# Reading a nanobody interface, one substitution at a time

An aspartate on a strand of the target drew hydrogen bonds from a serine, a tyrosine and a histidine of the starting binder. The target was a DUF4362 domain-containing protein from Jeotgalibacillus, and the binder was a 115-residue nanobody (VHH). All structures here were predicted, and the binding outcomes were computed from them, not measured.

Target sequence: MVKKLTLLLTLLLLSACASNNLENTTEVKVSFWKGEEPGSKKDIIQEEKDVDVFVSSTADAEELEPARVIKTAPLLQYSLVQDEEVLDYHLWISENDEGYIQSLRPEESRTYQLDTSSIESLKNLLLENDNEVLLDEISFE

Starting nanobody: QVQLVESGGGLVQAGGSLRLSCAASGFESSDLSVYWYRQAPGKEREWVAAIHWFGDGTEYADSVKGRFTISRDNAKNTVYLQMNSLKPEDTAVYYCYVGLGRQYWGQGTQVTVSA

The two are predicted to dock like this:
């Protein structure tokens, strides 16, 4: 009679915590740009479902390959507010359904491309107000 | 045209204080997050403090918490870094920075803390 002790070791991938701790975001602060500079329109987003749109869009964005520098002024800046941290980003969304984000910290300031579902969710959230206008186009250097 | 000009650096004894200034032009400093970075000889540039575009949002690196205070004077369009209880390891060139699709850095101001 042979006893087999089978140790099932499941490898839990905790990549989300290792790469970015966005799940602690409690609110999103938004400042809309007008032309080449921030304008007067600001918003504070505290409803969990709306915060989650920003969090998931930020987390799901993929680094742009090849690396490029956006020449166009952003549509807005947003901040993911966490307990002890604030993560600042610029956001671009165009009428042509292109979207990008960039962290404001220089050591993390690569351009990331938003996926299609993130662009749709962000557009719906941001365009609830009839006054919102998307970028005509996004140009690179 | 976005410009940042740092000033206020100098030589100070350990335990002393300095106040750095970052004079901004080409944008309103209250509209953007402004960051302080420092670079010691032979080391990577490191983040020190931030003051965010929303009024009371300030952040500090662990190495300076409780000793450094970042603030903003909107009338002068200037961001300050008050540095207290200075240590020799605070010796570096200090830079202010903003991101506006591009990286904008000041020229830097030298801080030297003698033992």
């Amino acid at each position: 009679m042979v006893k087999k002790l089978t140790l099932l070791l499941t490898l839990l991938l905790l990549s989300a915590c290792a790469s970015n701790n966005l799940e602690n975001t409690t609110e999103v602060k938004v400042s809309f740009w007008k032309g080449e500079e921030p304008g007067s329109k600001k918003d504070i987003i505290q409803e969990e479902k709306d915060v989650d749109v920003f969090v998931s869009s930020t987390a799901d964005a993929e680094e742009l390959e090849p690396a490029r520098v956006i020449k166009t002024a952003p549509l807005l800046q947003y901040s993911l507010v966490q307990d002890e941290e604030v993560l600042d980003y610029h956001l671009w969304i165009s009428e042509n359904d292109e979207g990008y984000i960039q962290s404001l910290r220089p050591e993390e300031s690569r351009t990331y491309q938003l996926d299609t579902s993130s662009i749709e969710s962000l557009k719906n959230l941001l365009l609830e107000n009839d006054n919102e206008v998307l970028l005509d186009e996004i140009s690179f250097e | 045209q976005v410009q940042l000009v740092e000033s206020g650096g100098g030589l100070v004894q350990a335990g002393g204080s300095l106040r750095l200034s970052c004079a901004a032009s080409g944008f309103e400093s209250s509209d953007l997050s402004v960051y302080w970075y420092r670079q010691a000889p032979g080391k990577e540039r490191e983040w020190v403090a931030a003051i965010h575009w929303f009024g009371d949002g300030t952040e500090y690196a662990d190495s300076v918490k409780g000793r450094f205070t970042i603030s903003r004077d909107n009338a002068k369009n200037t961001v300050y870094l008050q540095m207290n209880s200075l240590k020799p390891e605070d010796t570096a060139v200090y830079y202010c920075y903003v991101g506006l699709g591009r990286q904008y850095w000041g020229q830097g101001t030298q801080v030297t803390v003698s033992a």

Numbering runs sequentially along each chain and follows no antibody convention. The aspartate was target D88, and its binder partners were S33 and Y35 in CDR1 and H52 in CDR2. Binder W53 and F54 lay against the strands bearing target K29 and S79, while binder E59 paired with target R105. Framework and CDR3 side chains covered the target loop from L104 to E107. Each mutant was made from the running best, initially this starting design, and compared with it.

## G99F

When G99F was introduced, the predicted complex with the target was tighter. The glycine in CDR3 had only grazed target H90 and L104, whereas phenylalanine rested against both and against Q102. Its ring probably filled space that glycine had left empty. Elsewhere, binder D31 gained a salt bridge to target K42, while binder R102 lost one to target E141 and binder Q103 lost its hydrogen bond to the target P106 backbone. G99F was carried forward.

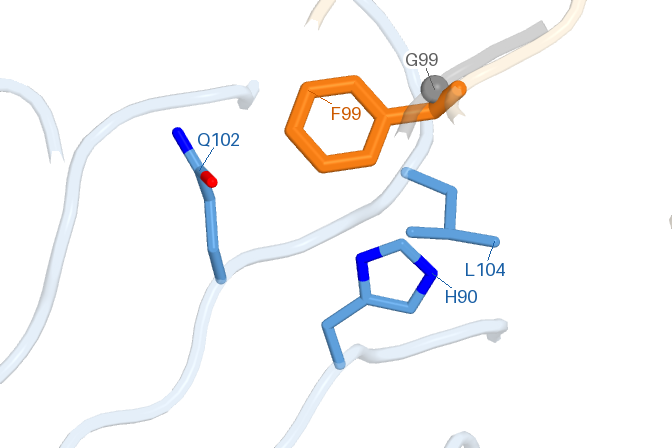
Close-up of G99F, with the old side chain in gray, the new one in orange, and target H90, Q102 and L104 in blue. In every panel, a dashed line is a polar contact in that particular model; the text follows the consensus of the predictions, so the two can differ.

## D31L

Relative to the running best, D31L was predicted to bind better. Leucine at this CDR1 position preserved the contact with target P38 and the backbone hydrogen bond to target Q77, but gave up the salt bridge to K42. Binder E59 also gained contact with target V86. A nonpolar side chain may have suited the proline better, and exposed salt bridges often contribute little because water competes for both charges. D31L joined the running best.

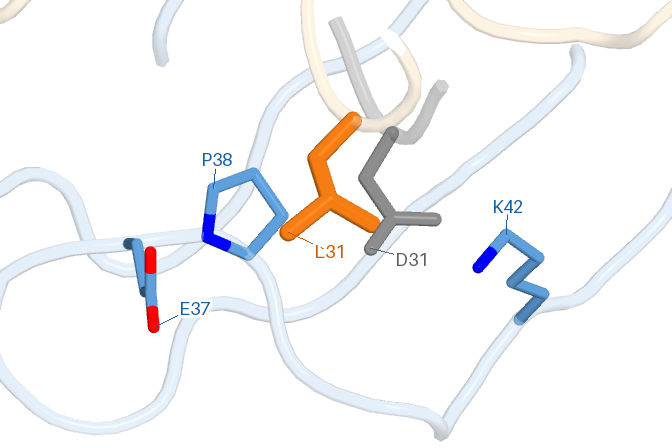
Close-up of D31L with target E37, P38 and K42.

## V34T

When introduced into this binder, V34T had essentially no effect on predicted binding. Neither valine nor the similarly shaped threonine made a lasting target contact from this CDR1 position, although the residues on either side both reached target D88. Valine was retained.

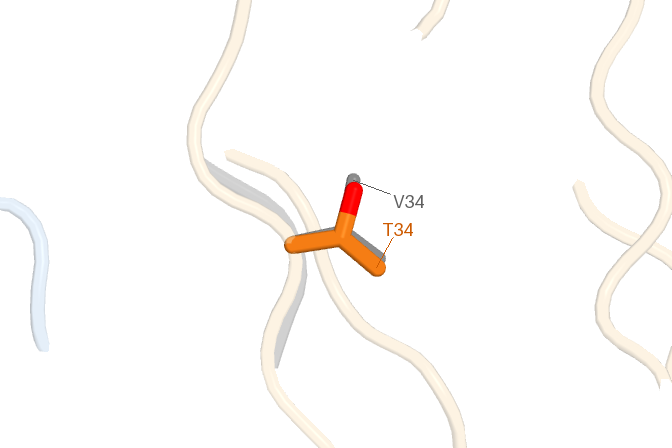
Close-up of V34T, with no target residue near enough to be drawn.

## G101T

Consider G101T, which improved modelled binding by a large margin. This CDR3 glycine had merely brushed target I70 and H90, while threonine settled against target W33 and E36. The likely benefit was a side chain that could meet the broad tryptophan ring, though replacing a flexible glycine may also have steadied the loop. The running best now carried G99F + D31L + G101T.

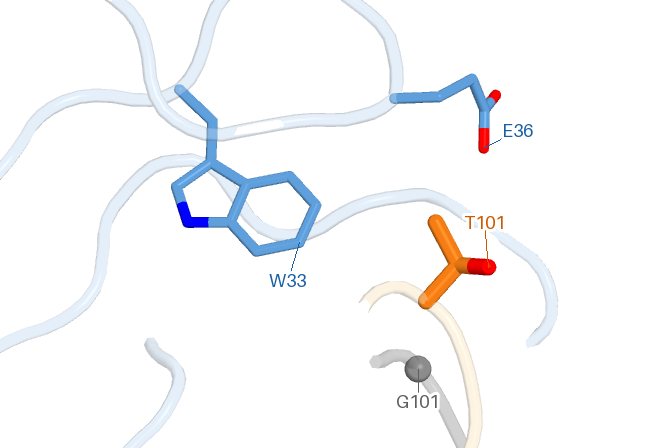
Close-up of G101T with target W33 and E36.

## T101L

According to the structural model, T101L left binding about the same. Leucine maintained the contacts with target W33 and E36 and extended to A73. This suggested that the earlier gain had come from having a side chain here, with no special need for a hydroxyl or for extra reach. Threonine stayed.

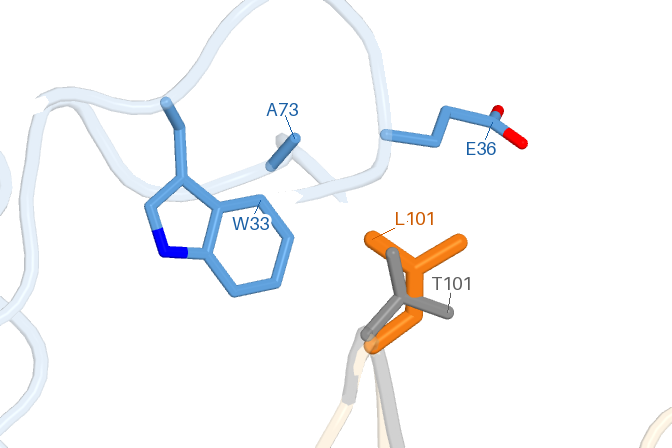
Close-up of T101L with target W33, E36 and A73.

## D56M

In our computational screen, D56M was predicted to weaken binding. The CDR2 aspartate had no persistent target contact, whereas methionine lay across target K29, S79, V81 and V86. However, binder F54 had already occupied that patch. It now lost target S79 and V86 and shifted toward K42 and I44, and binder E59 lost its hydrogen bond to the V86 backbone. Methionine apparently displaced a better-placed neighbour, and the mutant was set aside.

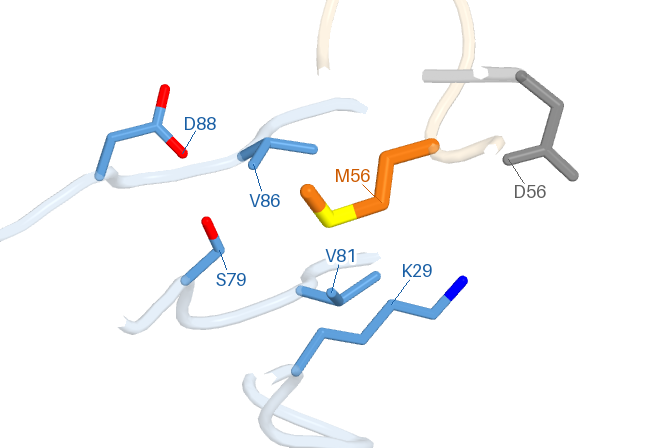
Close-up of D56M with target K29, S79, V81, V86 and D88.

## Y97F

With Y97F introduced, the modelled complex was about as tight as before. Removing the hydroxyl from this CDR3 residue removed a hydrogen bond to the target L104 backbone, but the ring still lay on target P106. Binder F99 gained contact with target S109, and the backbone of binder L100 bonded to target H90. The lost bond was therefore probably minor or compensated. Tyrosine was kept.

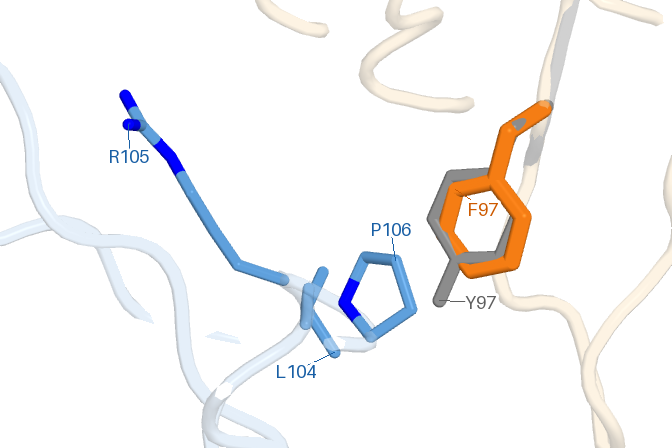
Close-up of Y97F with target L104, R105 and P106.

## V34T in the presence of T101

Relative to the running best, which now included T101, V34T was expected to bind about equally well. Once again, neither side chain held a steady contact with the target, so the change in CDR3 had apparently given position 34 no new role. The substitution was not adopted.

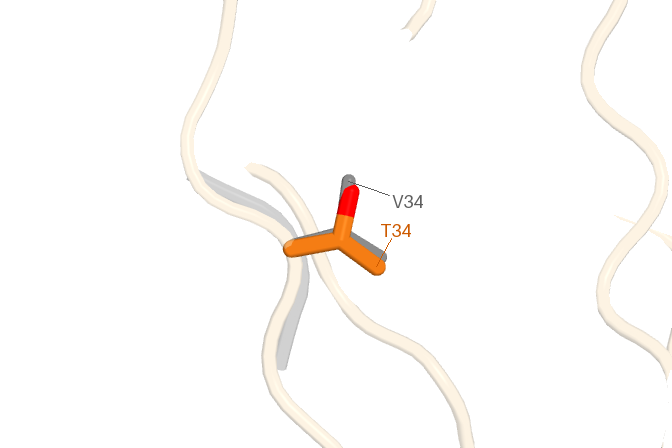
Close-up of V34T, where no target residue lay close enough to appear.

## E59Y

When introduced into this binder, E59Y impaired predicted binding. The CDR2 glutamate had touched target E85, hydrogen-bonded to the V86 backbone and formed a salt bridge with R105. Tyrosine lay along target E84, E85 and V86 but made neither polar interaction, and binder S33 lost its bond to target D88. New contacts from binder H52, W53 and F54 did not appear to make up for a well-placed carboxylate. Glutamate remained.

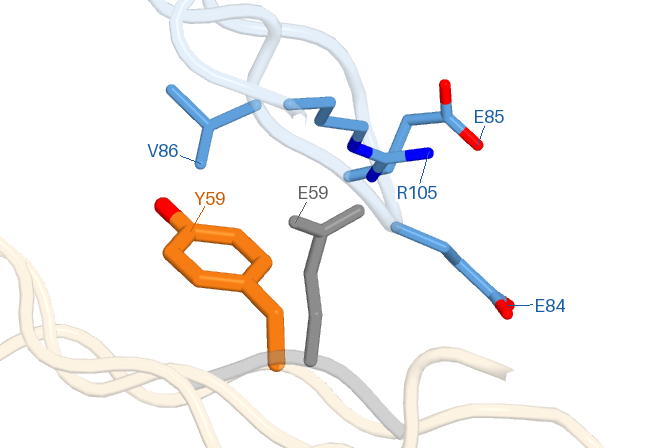
Close-up of E59Y with target E84, E85, V86 and R105.

## W53Q

Consider W53Q, which greatly worsened computed binding. The CDR2 tryptophan had spread over target K29, V30, S31, K42 and Q77 while hydrogen-bonding to S79. Glutamine bonded to target S31 and S79 and still met Q77, but covered much less surface. Binder F54 also lost part of its footing, and binder L31 lost its backbone bond to target Q77. Hydrogen bonds seemed a poor replacement for the broad indole ring, so tryptophan was retained.

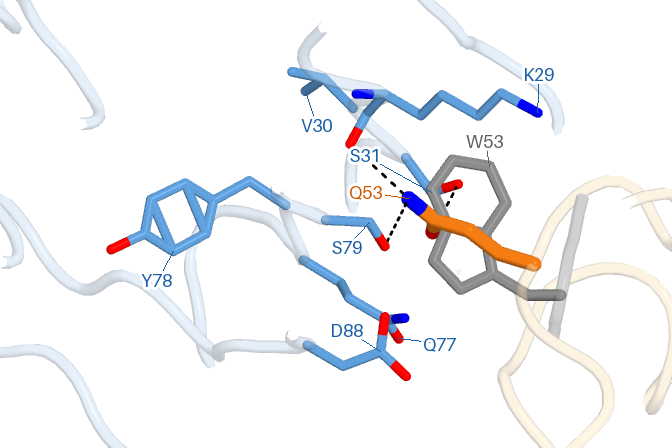
Close-up of W53Q with target K29, V30, S31, Q77, Y78, S79 and D88.

## F54P

According to the structural model, F54P sharply decreased binding. Phenylalanine in CDR2 had covered target K29, S79, V81 and V86. The mutant could not be placed reliably on the target, so its contacts offered no explanation. Proline removes the aromatic ring and restricts the backbone, and either change could have been responsible. The running best stood.

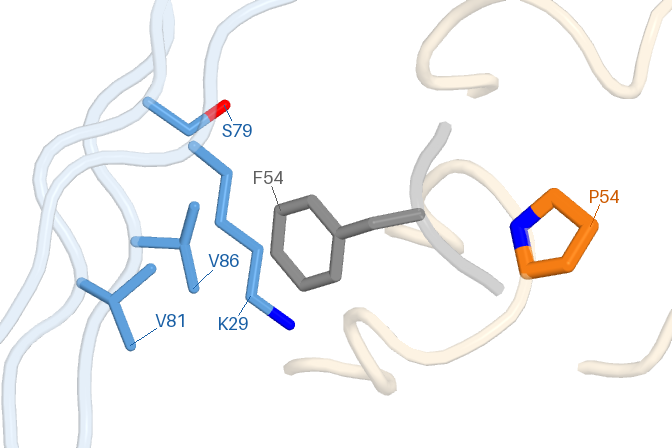
Close-up of F54P, with the mutant laid onto the earlier design's pose beside target K29, S79, V81 and V86.

## S33K

In our computational screen, S33K was predicted to weaken binding. The small CDR1 serine had hydrogen-bonded to target D88. Lysine formed a salt bridge with that aspartate and a bond to the target V86 backbone, but binder W53 and F54 lost their interactions with target S79, and binder W47 lost target R105. The long side chain probably unsettled its surroundings despite its complementary charge. Serine stayed.

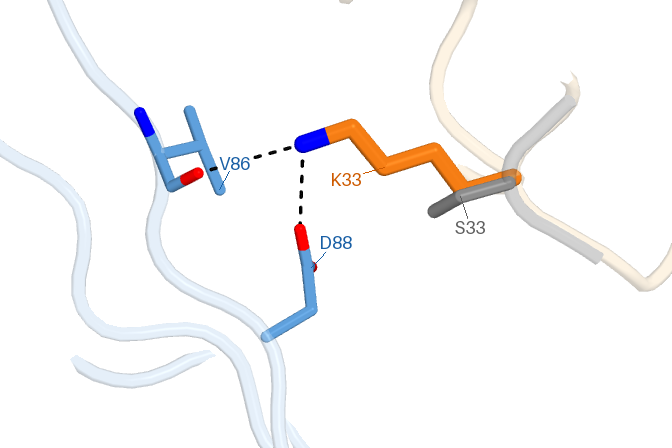
Close-up of S33K with target V86 and D88.

## Y97W

When Y97W was introduced, the predicted complex was far weaker. Tryptophan touched target L104, R105 and P106 but lacked tyrosine's bond to the L104 backbone. Binder Q103 lost target P106 and S109, binder W47 lost target R105, and binder E59 came close to the like charge of target E85. Since phenylalanine had managed without the backbone bond, excess bulk was the likelier cause. The mutant was dropped.

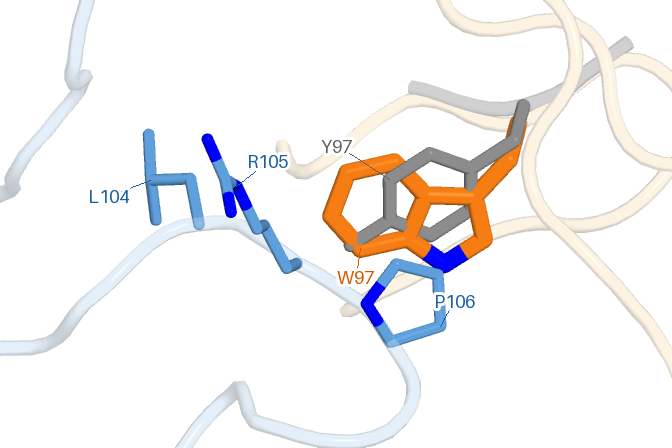
Close-up of Y97W with target L104, R105 and P106.

## Y97L

Relative to the running best, Y97L was predicted to bind worse. Leucine still met target P106 but made no bond to L104. Binder Y35 and W47 lost contact with target R105, and binder F99 with target H90, although binder T101 gained a bond to target E36. Taken together, the substitutions at 97 suggested that a single flat ring best supported this region. Tyrosine again remained.

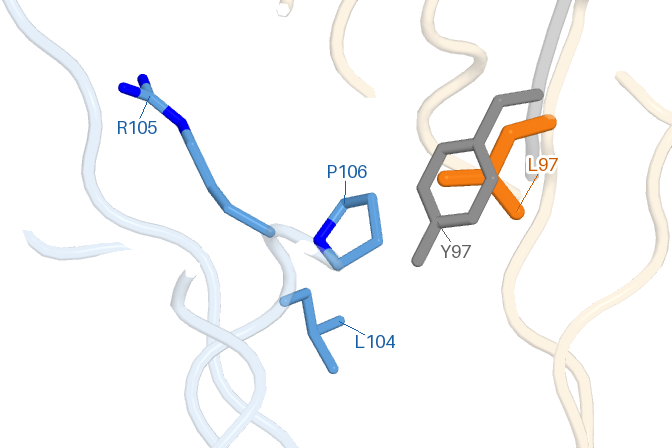
Close-up of Y97L with target L104, R105 and P106.

## D56L

Placed in this binder, D56L impaired modelled binding. Unlike aspartate, leucine reached target K29, V81 and V86. As with methionine, binder F54 left target S79 and V86, gaining contact with K42 and a backbone bond to K29. The repeated pattern supported the inference that a hydrophobic residue at 56 competed with F54. Aspartate was kept.

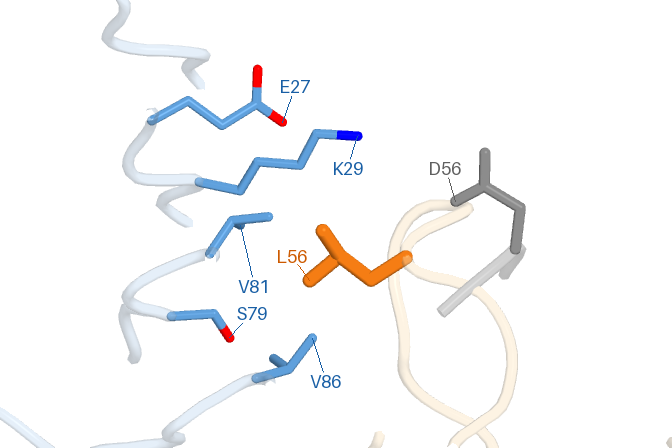
Close-up of D56L with target E27, K29, S79, V81 and V86.

## L100V

Consider L100V, which left predicted binding essentially unchanged. Leucine in CDR3 had rested on target W33 and E37, while the shorter valine only skimmed W33, E36 and H90. Close packing at this position thus seemed to contribute little. The running best kept leucine.

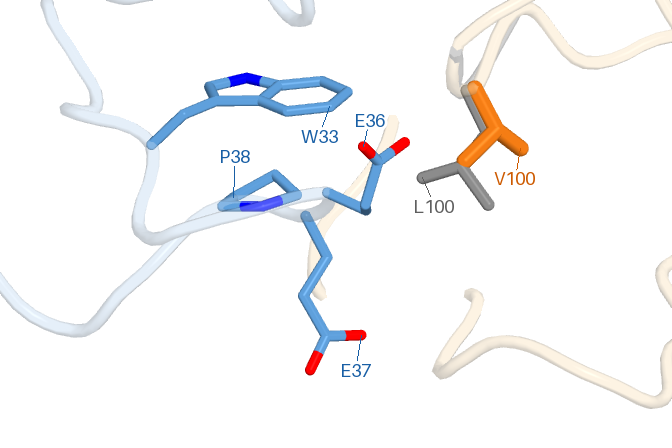
Close-up of L100V with target W33, E36, E37 and P38.

## D31L + G99F + G101T

The overall best design carried D31L + G99F + G101T. It was predicted to bind far better than the starting nanobody, and its interface was modelled with confidence.

Final sequence: QVQLVESGGGLVQAGGSLRLSCAASGFESSLLSVYWYRQAPGKEREWVAAIHWFGDGTEYADSVKGRFTISRDNAKNTVYLQMNSLKPEDTAVYYCYVFLTRQYWGQGTQVTVSA

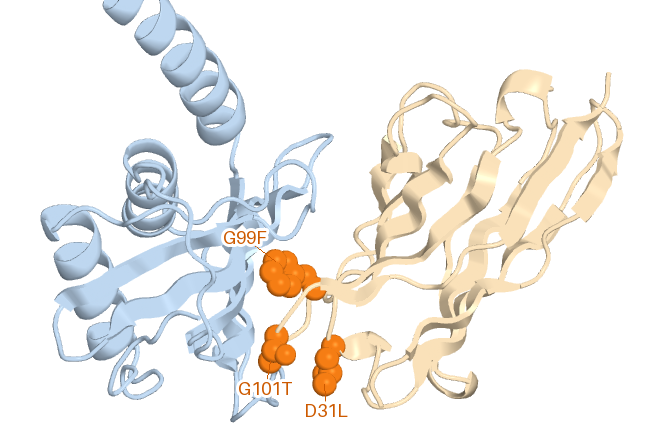
The whole final complex, with the target in pale blue, the binder in pale orange, and the side chains that differ from the start as orange spheres.

## What this target wanted from a binder

The predictions favored aromatic coverage of the target strands, with binder W53 across the patch around target S31 and Q77, and binder F54 over target V81 and V86. Around target D88 they favored a small polar residue at binder position 33, alongside Y35 and H52. At binder 59 they preferred glutamate, which engaged both target R105 and the V86 backbone. Against target P106, tyrosine or phenylalanine suited binder 97. Binder Y37, W47, Q103 and W105 also lined that loop, but were not varied.

The predicted gains came from leucine at binder 31 beside target P38, phenylalanine at binder 99 against target H90 and L104, and a side chain at binder 101 against target W33, where threonine and leucine served about equally. Binder positions 34 and 100 tolerated the modest changes tried.

The predictions disfavored glutamine at binder 53, proline at 54, tyrosine at 59, lysine at 33, a larger ring or an aliphatic chain at 97, and bulky hydrophobic residues at 56. Several of these made new contacts while their neighbours lost old ones. Overall, the models favored filling unused space while leaving the established aromatic contacts in place.